The target is the bacterial divalent-cation tolerance protein CutA.

Target sequence: MRAHAYAVVLVTAPTGEAERLARLVIERELAACVNLIPGVRSLYRWEGRLCEDAEVVLVIKTRLALVATLCDQLVAAHPYDLPEVIALPIVAGHGPYLQWLGAATVAGAGPDEDGGVPPA

Starting minibinder: PRQPDNSEEGQIRMAKRALRVVEKENPRAGRAARRLIEKDPKEAIRLLIARGRGEINMRELYEEAERALQ

All structures and binding effects here are model predictions, and experiments might show something different.

## Round 1: M14K

Q: What does M14K, in the binder's first helix, do?

A: The swap is predicted to improve binding. The starting design has no reliable placement on CutA, whereas with K14 it settles, the lysine resting against target P79 and hydrogen bonding to its backbone. An amine on a flexible chain suits a backbone carbonyl, a bond methionine cannot offer. This design becomes the parent, the best so far and the base for further swaps.

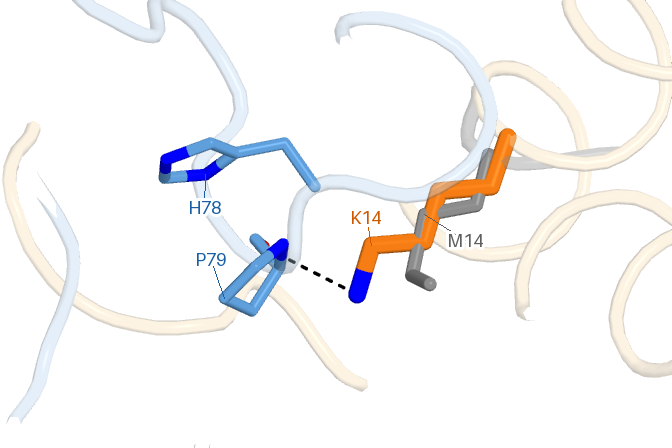
M14K near target H78 and P79, with the old side chain gray, the new one orange and target residues blue. Here and below, any dashes link polar atoms that lie close in one sampled model; only those that persist from model to model count as bonds in the text.

## Round 2: E25L

Q: How does E25L, farther along that helix, compare?

A: It is predicted to be neutral. E25 only grazes the target around T69, Q73 and G110 to D112, and leucine just brushes Q73 and P111. Such light contact probably gives neither side chain much influence. The parent stays.

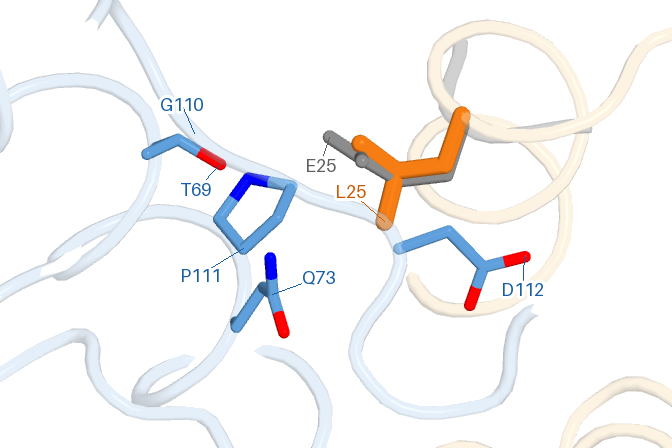
E25L beside target T69, Q73 and G110 to D112.

## Round 3: V21R

Q: What follows from V21R, also in the first helix?

A: The calculation strongly disfavors it. V21 sits against D72 and Q73 on a target helix, and with arginine the binder has no dependable pose. The nearby acid might seem inviting, but the space probably suits a compact side chain better. V21 is kept.

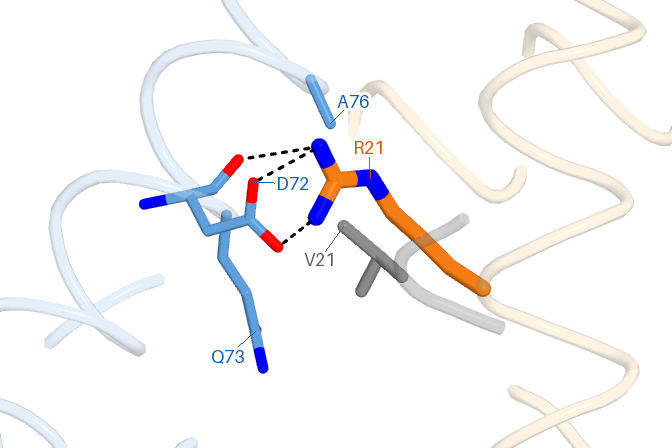
V21R with target D72, Q73 and A76.

## Round 4: G52L

Q: What happens with G52L in the binder's third helix?

A: This variant ranks far lower and is dropped. G52 lies just within reach of target L24, R28, Q73, A76 and A77, while the leucine version cannot be placed reliably. Glycine may let the backbone approach where a branched side chain would crowd the target.

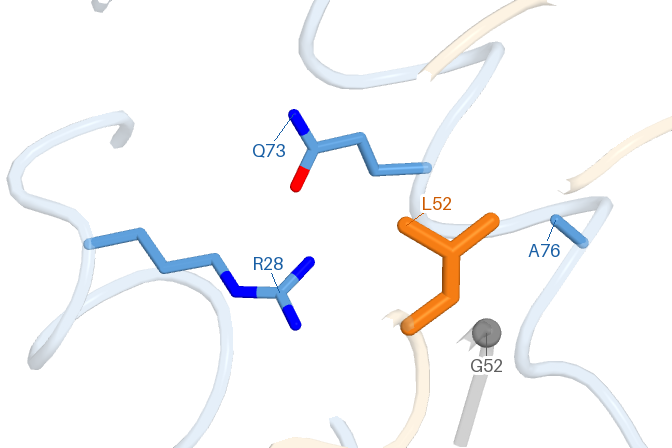
G52L with target R28, Q73 and A76.

## Round 5: R53N

Q: Next door in the third helix, what does R53N bring?

A: A weaker binder is expected. Binder R53 forms a salt bridge with target E17 and lies along target R20, hydrogen bonding to it through the backbone despite their like charges. With asparagine the pose becomes uncertain, plausibly because the short, neutral side chain cannot replace that bridge. The parent is unchanged.

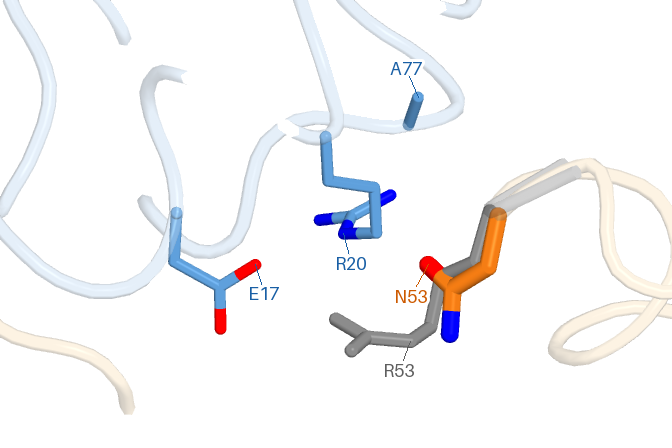
R53N near target E17, R20 and A77.

## Round 6: R13H

Q: How does R13H fare in the first helix?

A: It is predicted to be deleterious. R13 makes a salt bridge with D81 in a target loop, and the histidine variant finds no convincing placement. Histidine is shorter and mostly uncharged, so it is probably a poor partner for that acid. R13 stays.

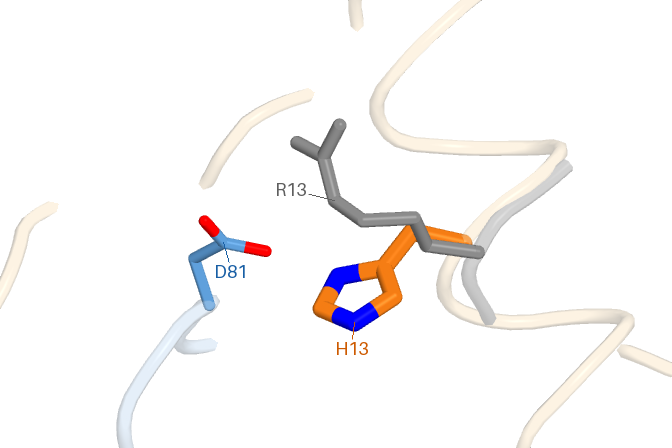
R13H beside target D81.

## Round 7: R53Y

Q: What about an aromatic ring in the third helix, with R53Y?

A: The swap is predicted to impair binding severely and is discarded. As with asparagine, a trustworthy pose disappears. Both replacements remove the charge that pairs with target E17, which suggests that bulk alone cannot substitute for arginine in this parent.

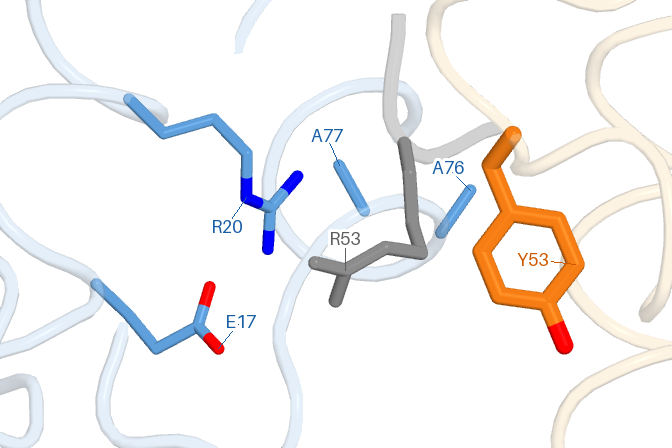
R53Y among target E17, R20, A76 and A77.

## Round 8: R51Y

Q: And R51Y, two positions earlier in that helix?

A: This one is favored by the calculation. Binder R51 has a backbone hydrogen bond to target R28, but also puts one positive charge near another. Tyrosine keeps the bond and leans against that arginine. Trading repulsion for a snug ring contact is the likely gain, and Y51 joins the parent.

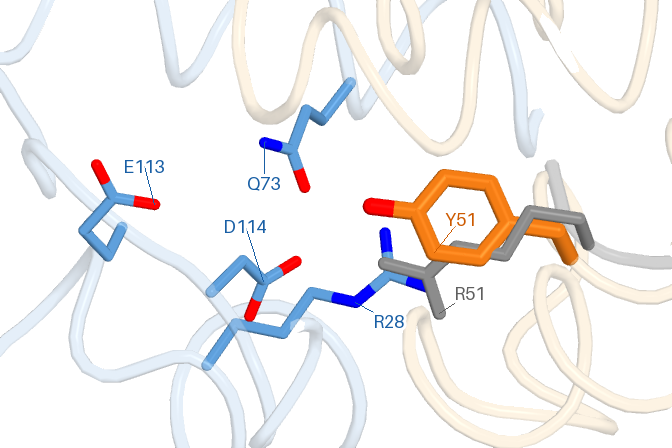
R51Y with target R28, Q73, E113 and D114.

## Round 9: Q3P, R28E and Y51L

Q: What comes of combining Q3P in the binder's opening loop, R28E in its second helix and Y51L in its third?

A: The combination ranks much lower. In the parent, Q3 skims target P79 to D81, binder R28 touches target P118 and bonds to its backbone, and Y51 lies against target R28. The variant has no reliable pose. It removes a backbone NH, reverses a charge and loses a ring, so no single cause can be picked out. None of the swaps is kept.

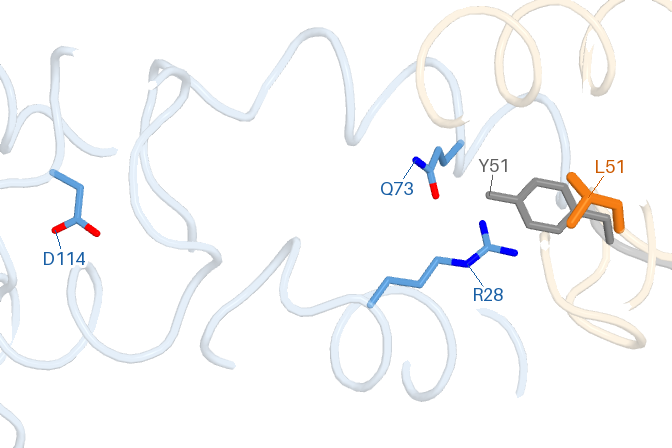
Y51L near target R28, Q73 and D114.

## Round 10: R2K, D5A and E25L

Q: How do R2K and D5A in the opening loop work alongside E25L?

A: Together they are expected to give a much stronger binder, which becomes the parent. The pose shifts. K2 keeps the arginine's contacts with target Y44, E55 and Y80, gives up its bonds to T12, S42 and E84, and bridges to D53 as well as E55. Where D5 barely reached target P79, A5 makes a backbone-to-backbone hydrogen bond with it and nestles against D81. L25 trades glutamate's contact with target P111 for glancing ones with L30, V106 and E113.

Elsewhere, binder Q3 pairs its backbone with that of target D81, and K14 gains target A76 and the backbone of V75. Binder P4 loses its hold on P79, and binder R17 releases D81. Removing an acid beside D81 may let the loops close up, but these swaps arrive together and share the credit.

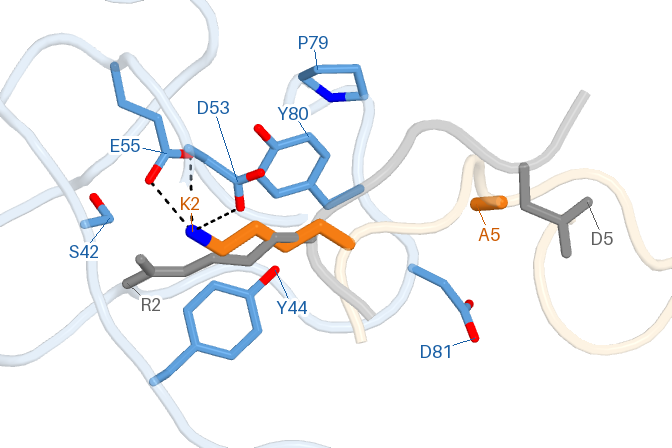
R2K and D5A with target S42, Y44, D53, E55 and P79 to D81.

## Round 11: K14R

Q: What is the effect of K14R, which keeps the positive charge?

A: It is predicted to be strongly deleterious. K14 now hydrogen bonds to the backbones of target V75, H78 and Y80 and rests on A76, whereas arginine holds no lasting contact. Binder A5 also loses its grip, and new bonds from binder R17 and K24 do not compensate. The carbonyls at this helix end seem to fit a compact amine better than a broad guanidinium group. K14 remains.

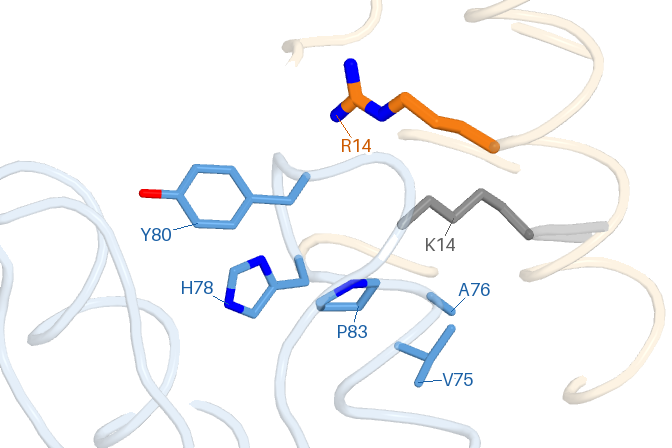
K14R among target V75, A76, H78, Y80 and P83.

## Round 12: Y62H

Q: What does Y62H change in the binder's fourth helix?

A: The variant ranks about level with the parent, which stays. Y62 rests on P119 in the target's tail, and histidine makes no persistent contact. That peripheral touch apparently contributes little.

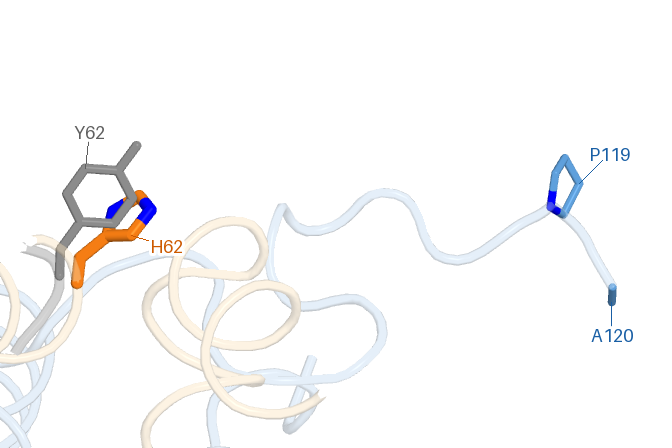
Y62H near target P119 and A120.

## Round 13: K14E

Q: How does a charge reversal, K14E, play out?

A: The calculation disfavors it heavily, so lysine stays. The parent's bonds to target V75, H78 and Y80 give way to an uncertain pose. Glutamate cannot donate hydrogen bonds to those carbonyls, and their partial negative charges probably repel it.

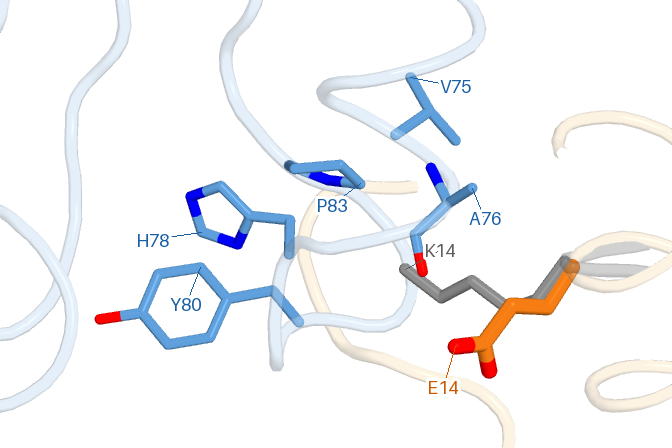
K14E laid onto the parent's pose, with target V75, A76, H78, Y80 and P83.

## Round 14: V21I, R28Q and R53S

Q: What results from V21I, R28Q and R53S, spread across the first three helices?

A: A far weaker binder is expected, and the set is dropped. I21 still meets target D72 and Q73 but loses T69. Binder position 28 has no stable contact either way, and S53 preserves the backbone bond to target R20. These small local changes hardly explain the drop. More telling may be that binder K14 loses V75, A76 and Y80, though the swap responsible is unclear.

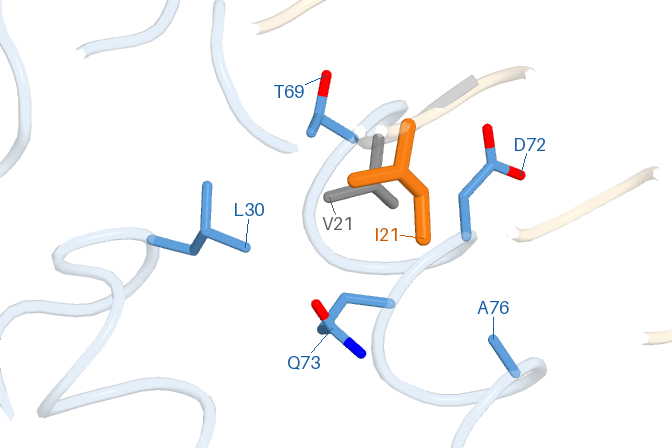
V21I with target L30, T69, D72, Q73 and A76.

## Round 15: A5D, K14L and L25E

Q: What happens when A5D and L25E restore starting residues alongside K14L?

A: The trio is predicted to impair binding greatly, and the parent stands. L14 only brushes target A76 and H78, having no amine for their neighboring carbonyls. D5 loses alanine's backbone bond to P79, while position 25 remains marginal. Binder Q3 also lets go of D81, and K2 of D53, despite new contacts from K2, P4 and R13. Losing K14 fits the earlier results, but its share is not isolated here.

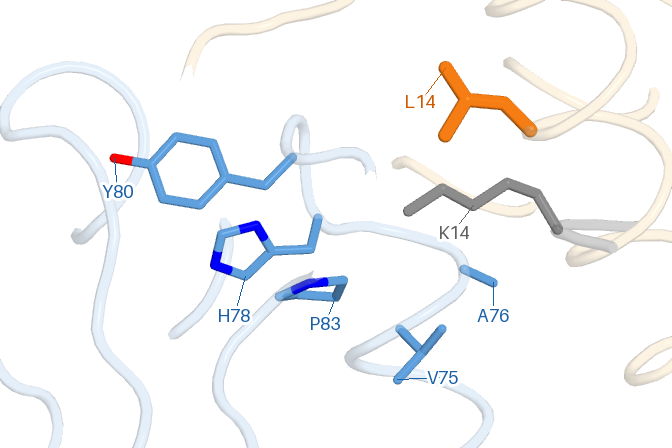
K14L beside target V75, A76, H78, Y80 and P83.

## Round 16: K2R, P4A and M58Y

Q: How do K2R and P4A in the opening loop combine with M58Y in the fourth helix?

A: The net effect is predicted to be neutral. R2 retains the salt bridges to target D53 and E55 and adds hydrogen bonds to Y44 and Y80. Position 4 remains a light touch. Unlike methionine, Y58 engages target P118 and P119, and binder R59 also reaches P119. Extra contact with this probably flexible tail may be worth little, or the swaps may offset one another. The parent is retained.

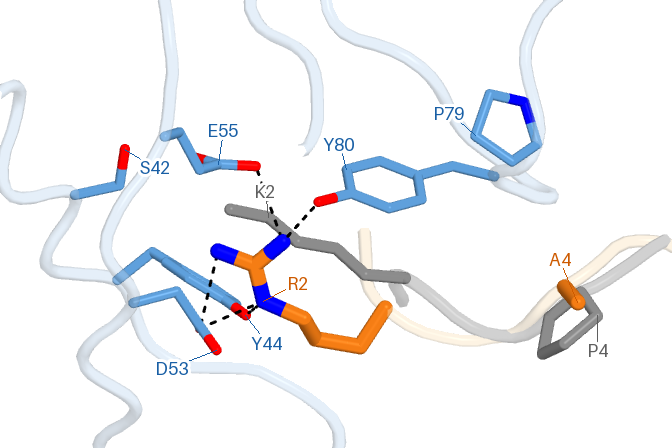
K2R and P4A with target S42, Y44, D53, E55, P79 and Y80.

## Round 17: R28Y

Q: What does R28Y do in the binder's second helix?

A: It ranks much the same as the parent. The arginine has no sustained contact, while tyrosine lies against target V117 and P118. Again, added contact with the tail brings no evident benefit, and the swap is not carried forward.

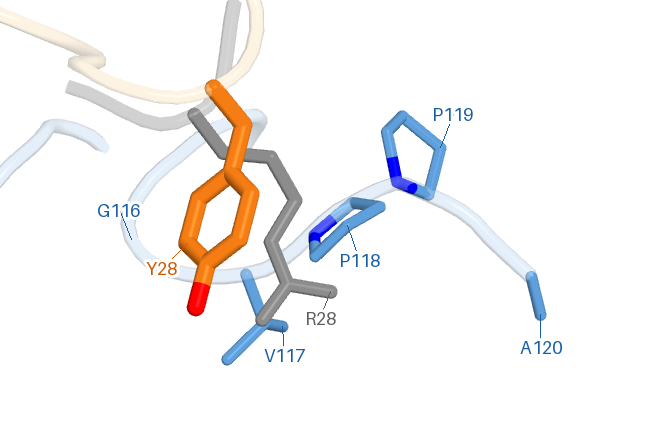
R28Y along target G116 to A120.

## Round 18: A18V, L25Y and R53I

Q: Where do A18V and L25Y in the first helix, plus R53I in the third, leave the design?

A: They are strongly disfavored by the calculation. In the parent, A18 grazes target A76, L25 skims L30, V106 and E113, and R53 bonds through its backbone to target R20. The variant cannot be positioned with confidence. Crowding in the first helix or the loss of R53 could be responsible, and the parent stays.

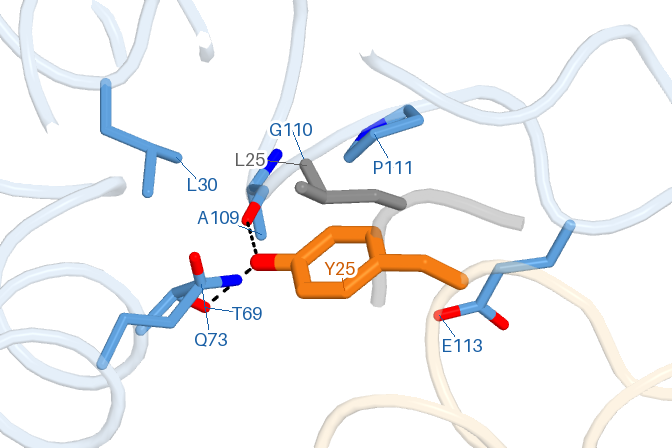
L25Y near target L30, T69, Q73, A109 to P111 and E113.

## What CutA wants from a binder

The best design comes from round 10 and carries R2K, D5A, M14K, E25L and R51Y. It ranks far higher than the start, with a confidently predicted interface.

Final sequence: PKQPANSEEGQIRKAKRALRVVEKLNPRAGRAARRLIEKDPKEAIRLLIAYGRGEINMRELYEEAERALQ

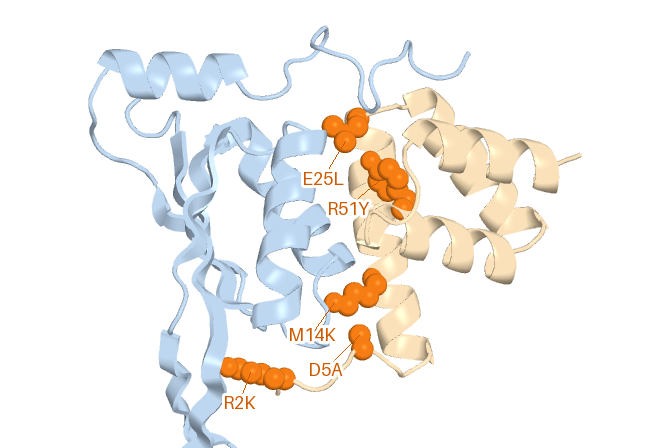
The final complex, with the target pale blue, the binder pale orange and side chains changed from the start as orange spheres.

The predictions favor lysine most clearly at binder position 14, where it meets the backbone of target V75, H78 and Y80. Arginine and glutamate both rank far lower there. They also favor positive side chains facing the target's acids: R13 at D81, lysine or possibly arginine at position 2 by D53 and E55, and, untested individually, R17 and R20 at D72. In the best model, binder Q3 and a small, uncharged A5 pair their backbones with target D81 and P79.

Against the target's helices, the calculation prefers compact V21, glycine at 52 and tyrosine at 51, beside target R28. Every design replacing binder R53 ranks lower, although its final contact is only through the backbone. The predictions argue against bulk at 52, arginine at 21 and a positive charge at 51, and they give little reward for extra contacts with the target's tail.